User: An exposed helical tyrosine marks this site on an ABM domain-containing protein from Oceanospirillaceae. How does my antibody Fv meet it?

Target: MIRVLIERNIMDGLEDIYEESVRNILQSAIQAPGFLAGESMKDASNPLRRLTLSKWRSIQDWNNWNNSNQRTELMYKIDPMLSEPEKITILEHA

Starting Fv: VH: EVKLEESGGGLVQPGGSMKLSCAASGFTFSERRMDWVRQSPEKGLEWVAEIFYKGNNYAIHYAESVKGRFTVSRDDSKSSVYLQMNSLRAEDTGIYYCSGGNSEYWGQGTLVTVSA VL: QVVLTQSPGIMSASPGEKVTITCSASSSVDFMYWFQQKPGTSPKLWIYSTSKLASGVPARFRGSGSGTSYSLTISRMEAEDAATYYCQQLTYPPQTFGGGTKLEIK

Computed backbone of the complex, before any changes:
Amino acid sequence: MIRVLIERNIMDGLEDIYEESVRNILQSAIQAPGFLAGESMKDASNPLRRLTLSKWRSIQDWNNWNNSNQRTELMYKIDPMLSEPEKITILEHA
Amino acid sequence: EVKLEESGGGLVQPGGSMKLSCAASGFTFSERRMDWVRQSPEKGLEWVAEIFYKGNNYAIHYAESVKGRFTVSRDDSKSSVYLQMNSLRAEDTGIYYCSGGNSEYWGQGTLVTVSA
Amino acid sequence: QVVLTQSPGIMSASPGEKVTITCSASSSVDFMYWFQQKPGTSPKLWIYSTSKLASGVPARFRGSGSGTSYSLTISRMEAEDAATYYCQQLTYPPQTFGGGTKLEIK
């Protein structure tokens, strides 16, 4: 069982559009094999910094979702909203 | 300082081929989408192709006018993006720019002339 | 694909005049980018996210709009604003540019 942290910085003025797009990608991920949970959060001190935290049965299930055509198509809308490259961190229980 | 530098343009006959290169520096090239955009007096700015990074599965898209004739590729170890152009036509004539950072960064362009 | 139609294609303005350039999309998009280009130079990002000015852009410029209708406005024309302006959408593949608006000083 693993967790995936995605950190994003969005361009000023696109907050509402980003939030809608992230809801859509999470709604699609719910149907992916091995998805267990997910949430979208923002940094309270920097509202342009956004995070998603998801939980997956295995790294193989995450990789299958991450490489899927469905995720790739949904990420097309998110990419132009980013002021910096996103950072993905794979986490395991210590 | 971000720099994008196109090269490889020149004169070519209709039906010919040409390969353009764009060398990038000053940003994390391997994590950014790169685009080719061309410009002519008749059509203005016309998007040609894009190539995503590993995080978006290196997804590639082409303008309808160039599909099947042009191939975009990237080499992250050289911070470079390429445009292979085959079966060139007179309407492909123009200045070809590479662009990155969601259109924030532009090179100076390289002129491609397709003429008998 | 989303077609962007700019209006007018060419216009002139006297110093101090208000200028409005429009960009109409064939279907709804989420935001608009605008570029300024002067002869012999590369396009420069001028307005991003519909209304945000790029670095170094004078405050007399304003971007606005939503859905299918977007505009670039100059509150008071200056000679240095003479250029060609392009709109661009990045919401739906393939990304597309408008045909451009050439703005001249009288």

Expert: That tyrosine, target Y76, lies against VH E50, F52 and H61 and VL P93. Nearby, target D79 forms a salt bridge with VH R33 and a hydrogen bond with VH Y53. All structures and binding effects here are computed predictions, with no experimental measurement behind them.

Numbering is sequential along each chain, and residues without a VH or VL label are the target's. Each design builds on the best so far, the template.

User: What does VH N102H do?

Expert: Predicted affinity is essentially unchanged. This CDR-H3 asparagine hydrogen-bonds to the backbone of D79 and L82. Histidine gives up L82 and engages D79 more fully, apparently an even trade, so the template stays.

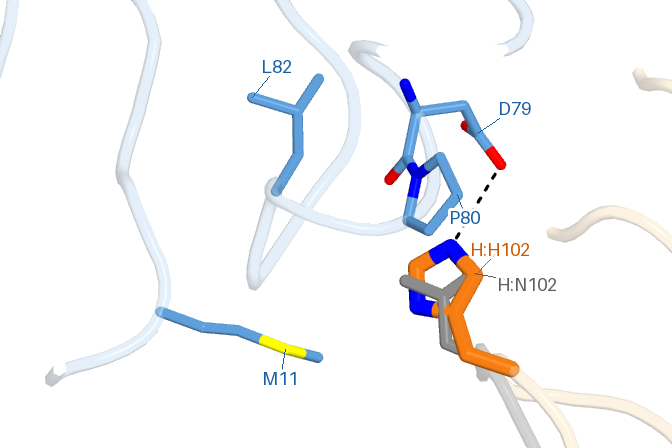
VH N102H near D79, P80 and L82, with the old side chain gray, the new one orange and target residues blue. The close-ups each come from a single predicted structure, whose polar contacts are dashed; the text counts only contacts that most of the models share.

User: And VH R32L?

Expert: It is a poorer predicted binder. The CDR-H1 arginine rests against P85, whereas leucine finds no lasting contact, perhaps for lack of reach.

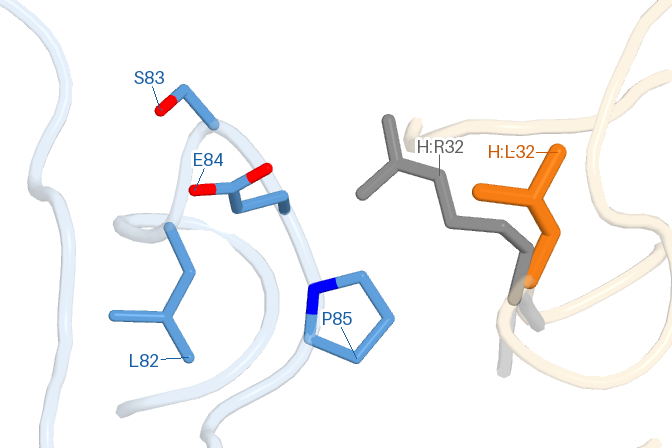
VH R32L beside the target loop from L82 to P85.

User: What about VH N56L?

Expert: Predicted affinity rises, and this becomes the template. In CDR-H2, asparagine touches T72, while leucine settles against M75 and D79. A nonpolar side chain plausibly suits the methionine better. VH A59 also gains contact with Y76.

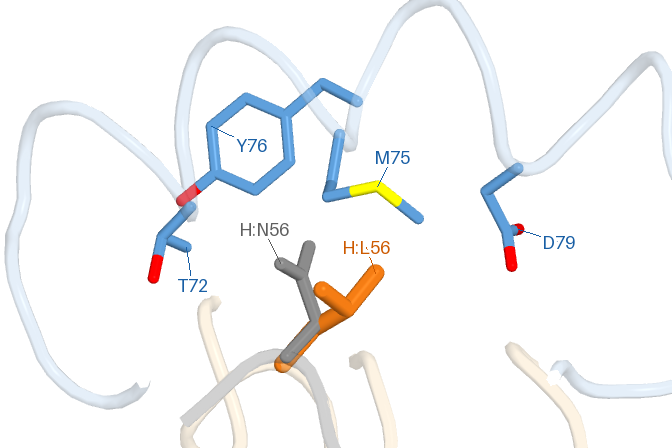
VH N56L with target T72, M75, Y76 and D79.

User: How does VH R32K + VH Y53I fare?

Expert: It scores below the template. Lysine exchanges the P85 contact for a hydrogen bond to the S83 backbone. Isoleucine, in CDR-H2, touches P85 but cannot replace tyrosine's hydrogen bond to D79. Either mutation could be responsible.

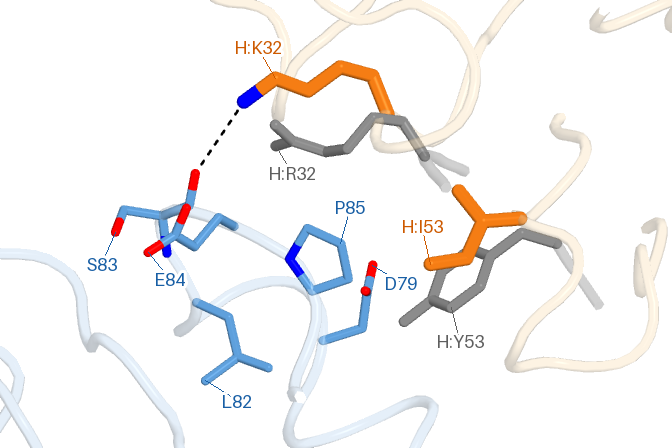
VH R32K + VH Y53I near target D79, S83 and P85.

User: VH N57G + VL D30N?

Expert: Predicted affinity falls. Glycine removes a CDR-H2 hydrogen bond to T72 and may loosen the loop. In CDR-L1, neutral asparagine stays against I17 but loses the salt bridge to K77. The two costs cannot be separated here.

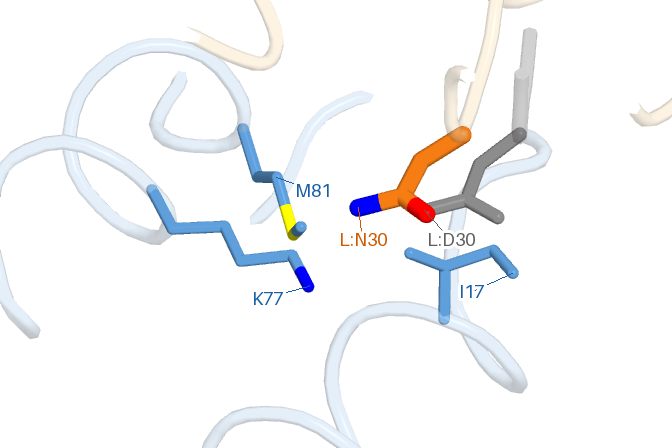
VL D30N with target I17, K77 and M81.

User: What does VH N102H do on the current template?

Expert: It again scores about level and is not kept. Hydrogen bonds to the P80 and L82 backbone give way to bonds with the backbone and side chain of D79, while the residue still leans on P80.

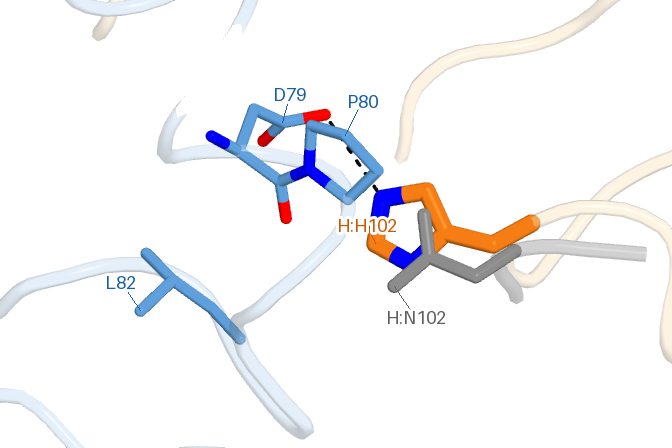
VH N102H beside target D79, P80 and L82.

User: And VH Y53N + VL L90W?

Expert: This design is a far poorer predicted binder. The shorter asparagine loses D79, and the VH R33 salt bridge to it disappears too. Tryptophan in CDR-L3 keeps P80 and adds M81, though its bulk might disturb the fit nearby.

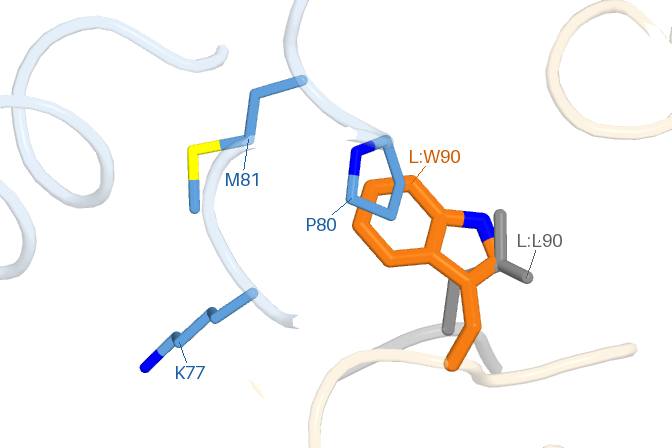
VL L90W with target K77, P80 and M81.

User: What happens with VH Y53F + VH L56N?

Expert: Predicted affinity falls. Phenylalanine lacks the hydroxyl for bonding to D79 and only grazes it. Asparagine returns to T72, abandoning M75 and D79. Since that undoes an earlier gain, the hydroxyl's own worth remains uncertain.

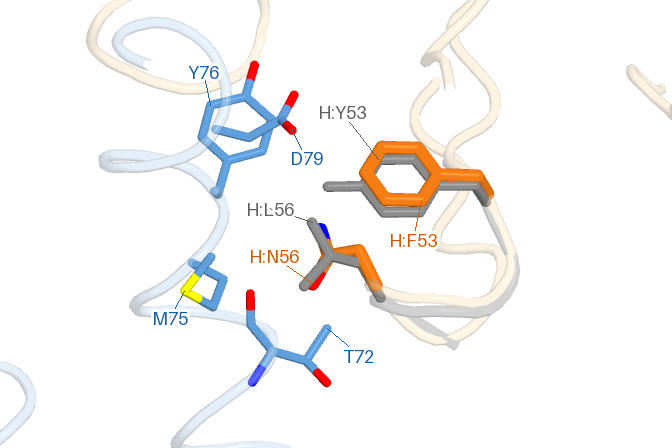
VH Y53F + VH L56N near target T72, M75, Y76 and D79.

User: And with VH R33K + VH L56N?

Expert: The pair scores far below the template. Besides the loss of leucine's contacts, lysine in CDR-H1 fails to keep the D79 salt bridge. Its charge is the same, which suggests that arginine's reach and broad hydrogen-bonding tip matter.

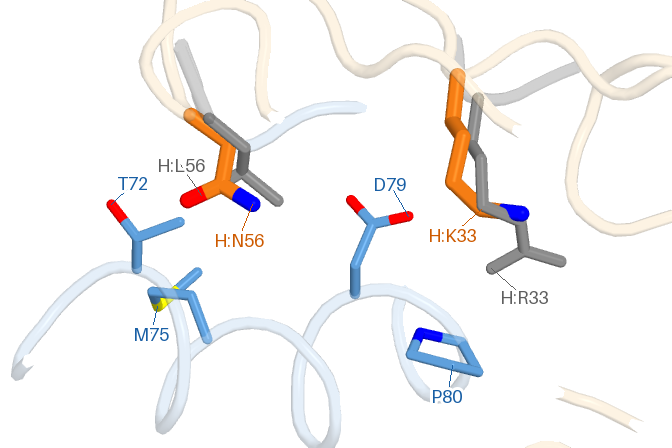
VH R33K + VH L56N with target T72, M75, D79 and P80.

User: What about VL M32I + VL Y33S + VL T91R?

Expert: It is a better predicted binder, and all three mutations enter the template. In CDR-L3, threonine hardly reaches K77, whereas arginine lies along it and hydrogen-bonds to its backbone and to S21. The CDR-L1 positions have little target contact before and nothing steady afterward. Arginine is the likeliest contributor, but no design isolates it. The gain comes despite VL D30 losing its salt bridge to K77.

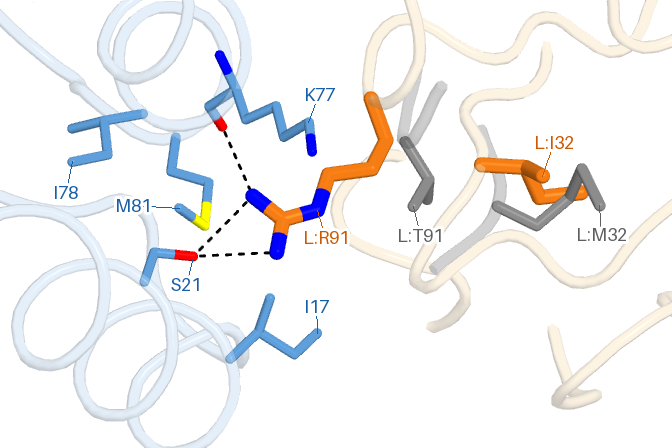
VL M32I + VL T91R near target I17, S21, K77 and M81.

User: VH G55P + VL Y48E?

Expert: Predicted affinity falls sharply. The framework tyrosine covers M11, while glutamate, a poor match for a nonpolar surface, scarcely meets it. Proline replaces a glycine with no steady contact, brushes R71 and E86, and may strain CDR-H2. Contacts with D12 and P85 are also lost elsewhere.

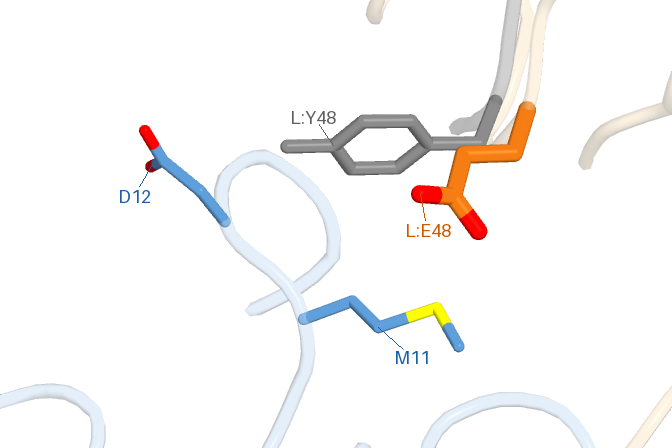
VL Y48E beside target M11 and D12.

User: How does VH E31T compare?

Expert: It scores about the same, leaving the template unchanged. Both side chains touch P85 from CDR-H1, so the negative charge seems unnecessary.

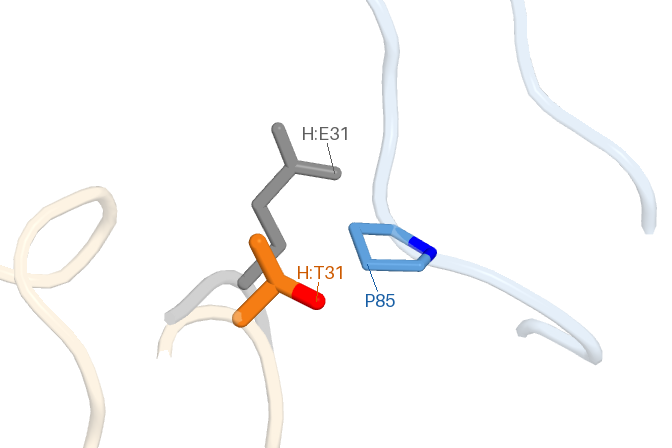
VH E31T next to target P85.

User: And VL D30W + VL S49D + VL P93V?

Expert: That is a much poorer predicted binder. Tryptophan keeps I17 and adds K77 and M81, but valine loses proline's contact with Y76. In CDR-L2, aspartate touches M11 and gives up serine's hold on L14 and the D12 backbone, possibly because D12 repels it. Any of the three could contribute.

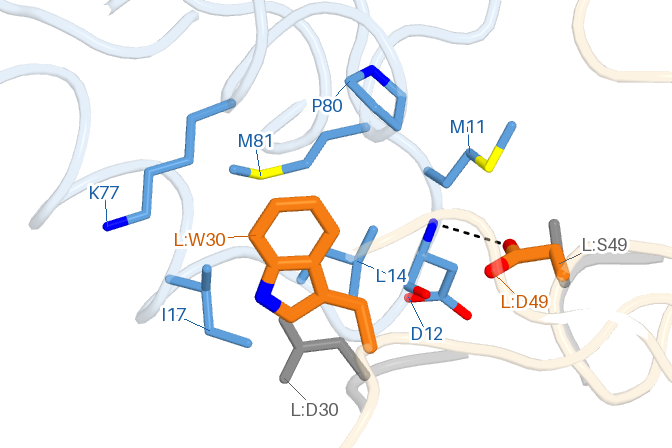
VL D30W + VL S49D near target M11, D12, L14, I17 and K77, with the old binder laid onto the new pose.

User: What does VL K52N do?

Expert: Predicted affinity holds steady, and the template stays. This CDR-L2 position swaps a salt bridge with D12 for a hydrogen bond to its backbone, so the charge pair appears replaceable.

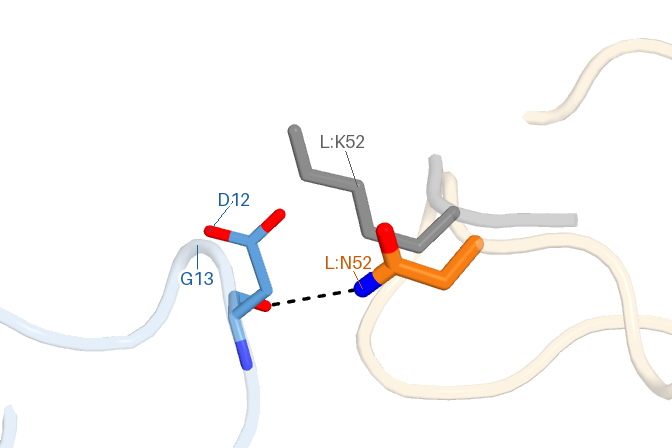
VL K52N with target D12 and G13.

User: What about VH F52L + VH N102H?

Expert: The design scores above the template and replaces it. Leucine keeps phenylalanine's contact with Y76, and histidine again trades L82 for closer engagement of D79. VH R33 and VH E50 gain hydrogen bonds to Y76, perhaps because leucine leaves more room. Histidine alone is neutral on earlier templates, which points to leucine or the combination.

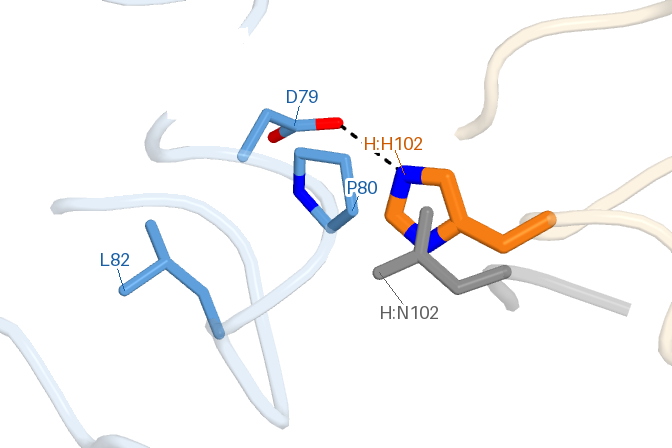
VH N102H among target D79, P80 and L82.

User: VH E50S + VL L90M?

Expert: Predicted affinity rises, and both mutations are carried forward. Serine in CDR-H2 loses glutamate's hydrogen bond and most of its contact with Y76, while methionine meets P80 as leucine does. Elsewhere, VH H61 gains a hydrogen bond to E73 and VL S49 regains one to the D12 backbone, but other contacts vanish. These mixed changes do not clearly explain the gain.

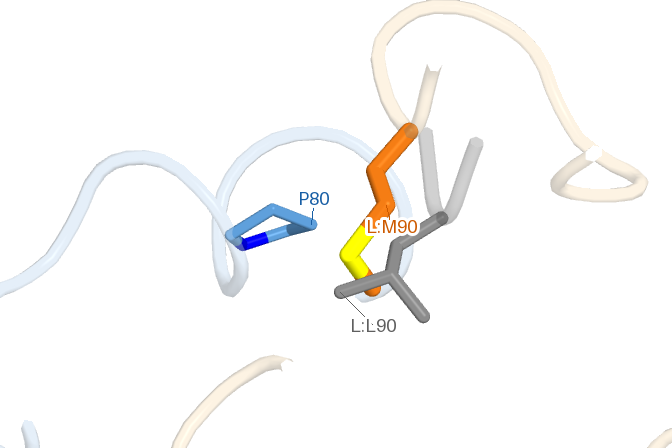
VL L90M beside target P80.

User: And VH L52M + VH Y53S + VL S49G?

Expert: It scores below the template. Methionine keeps Y76 and adds D79, but serine loses tyrosine's D79 hydrogen bond and P85 contact, and glycine lets go of D12 and L14. Those losses probably outweigh the addition.

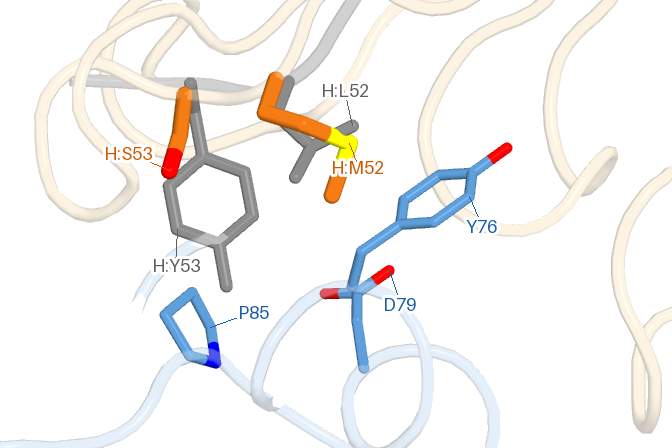
VH L52M + VH Y53S with target Y76, D79 and P85.

User: Which design is best overall?

Expert: The one carrying VH E50S + F52L + N56L + N102H and VL M32I + Y33S + L90M + T91R. It is a far better predicted binder than the start, and its interface is modelled with confidence.

Final Fv: VH: EVKLEESGGGLVQPGGSMKLSCAASGFTFSERRMDWVRQSPEKGLEWVASILYKGLNYAIHYAESVKGRFTVSRDDSKSSVYLQMNSLRAEDTGIYYCSGGHSEYWGQGTLVTVSA VL: QVVLTQSPGIMSASPGEKVTITCSASSSVDFISWFQQKPGTSPKLWIYSTSKLASGVPARFRGSGSGTSYSLTISRMEAEDAATYYCQQMRYPPQTFGGGTKLEIK

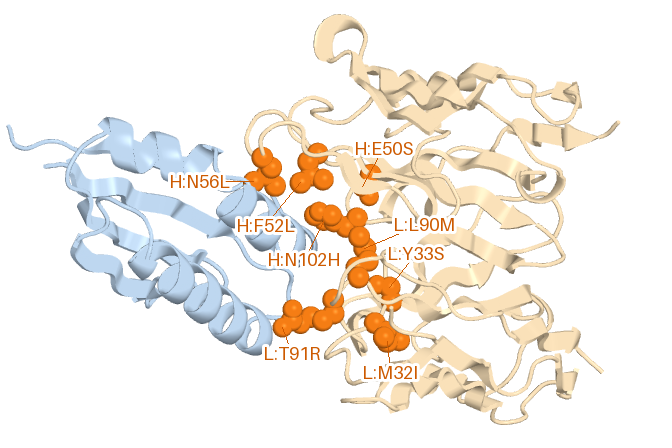
The whole final complex, with the target pale blue, the binder pale orange and side chains that differ from the start as orange spheres.

User: So what does this target want from a binder?

Expert: The predictions favor nonpolar contact along the helical stretch from M75 to M81, together with hydrogen bonds to D79. Leucine at VH 56, against M75, is the one gain shown in isolation. In the best design, VH L52, VH H61 and VL P93 surround Y76, VL M90 meets P80, and VH Y53 and VH H102 bond to D79.

They also favor long arginines at VH 32, by P85, and, on evidence from combined mutations, at VH 33 and VL 91. Partners can shift: in the final model VH R33 lies against Y76, and VL R91 against I17 and M81. At the edges, the favored designs keep aromatic VL Y48 on M11, small polar VL S49 at the D12 backbone, and VH N57 bonded to T72. Charge looks optional at VH 31 and VL 52.

The predictions argue against replacing VH Y53: every design that does so scores lower, though always alongside other mutations. With the same caveat, they disfavor acidic side chains facing M11 and D12, tryptophan at VL 30 or VL 90, and proline at VH 55.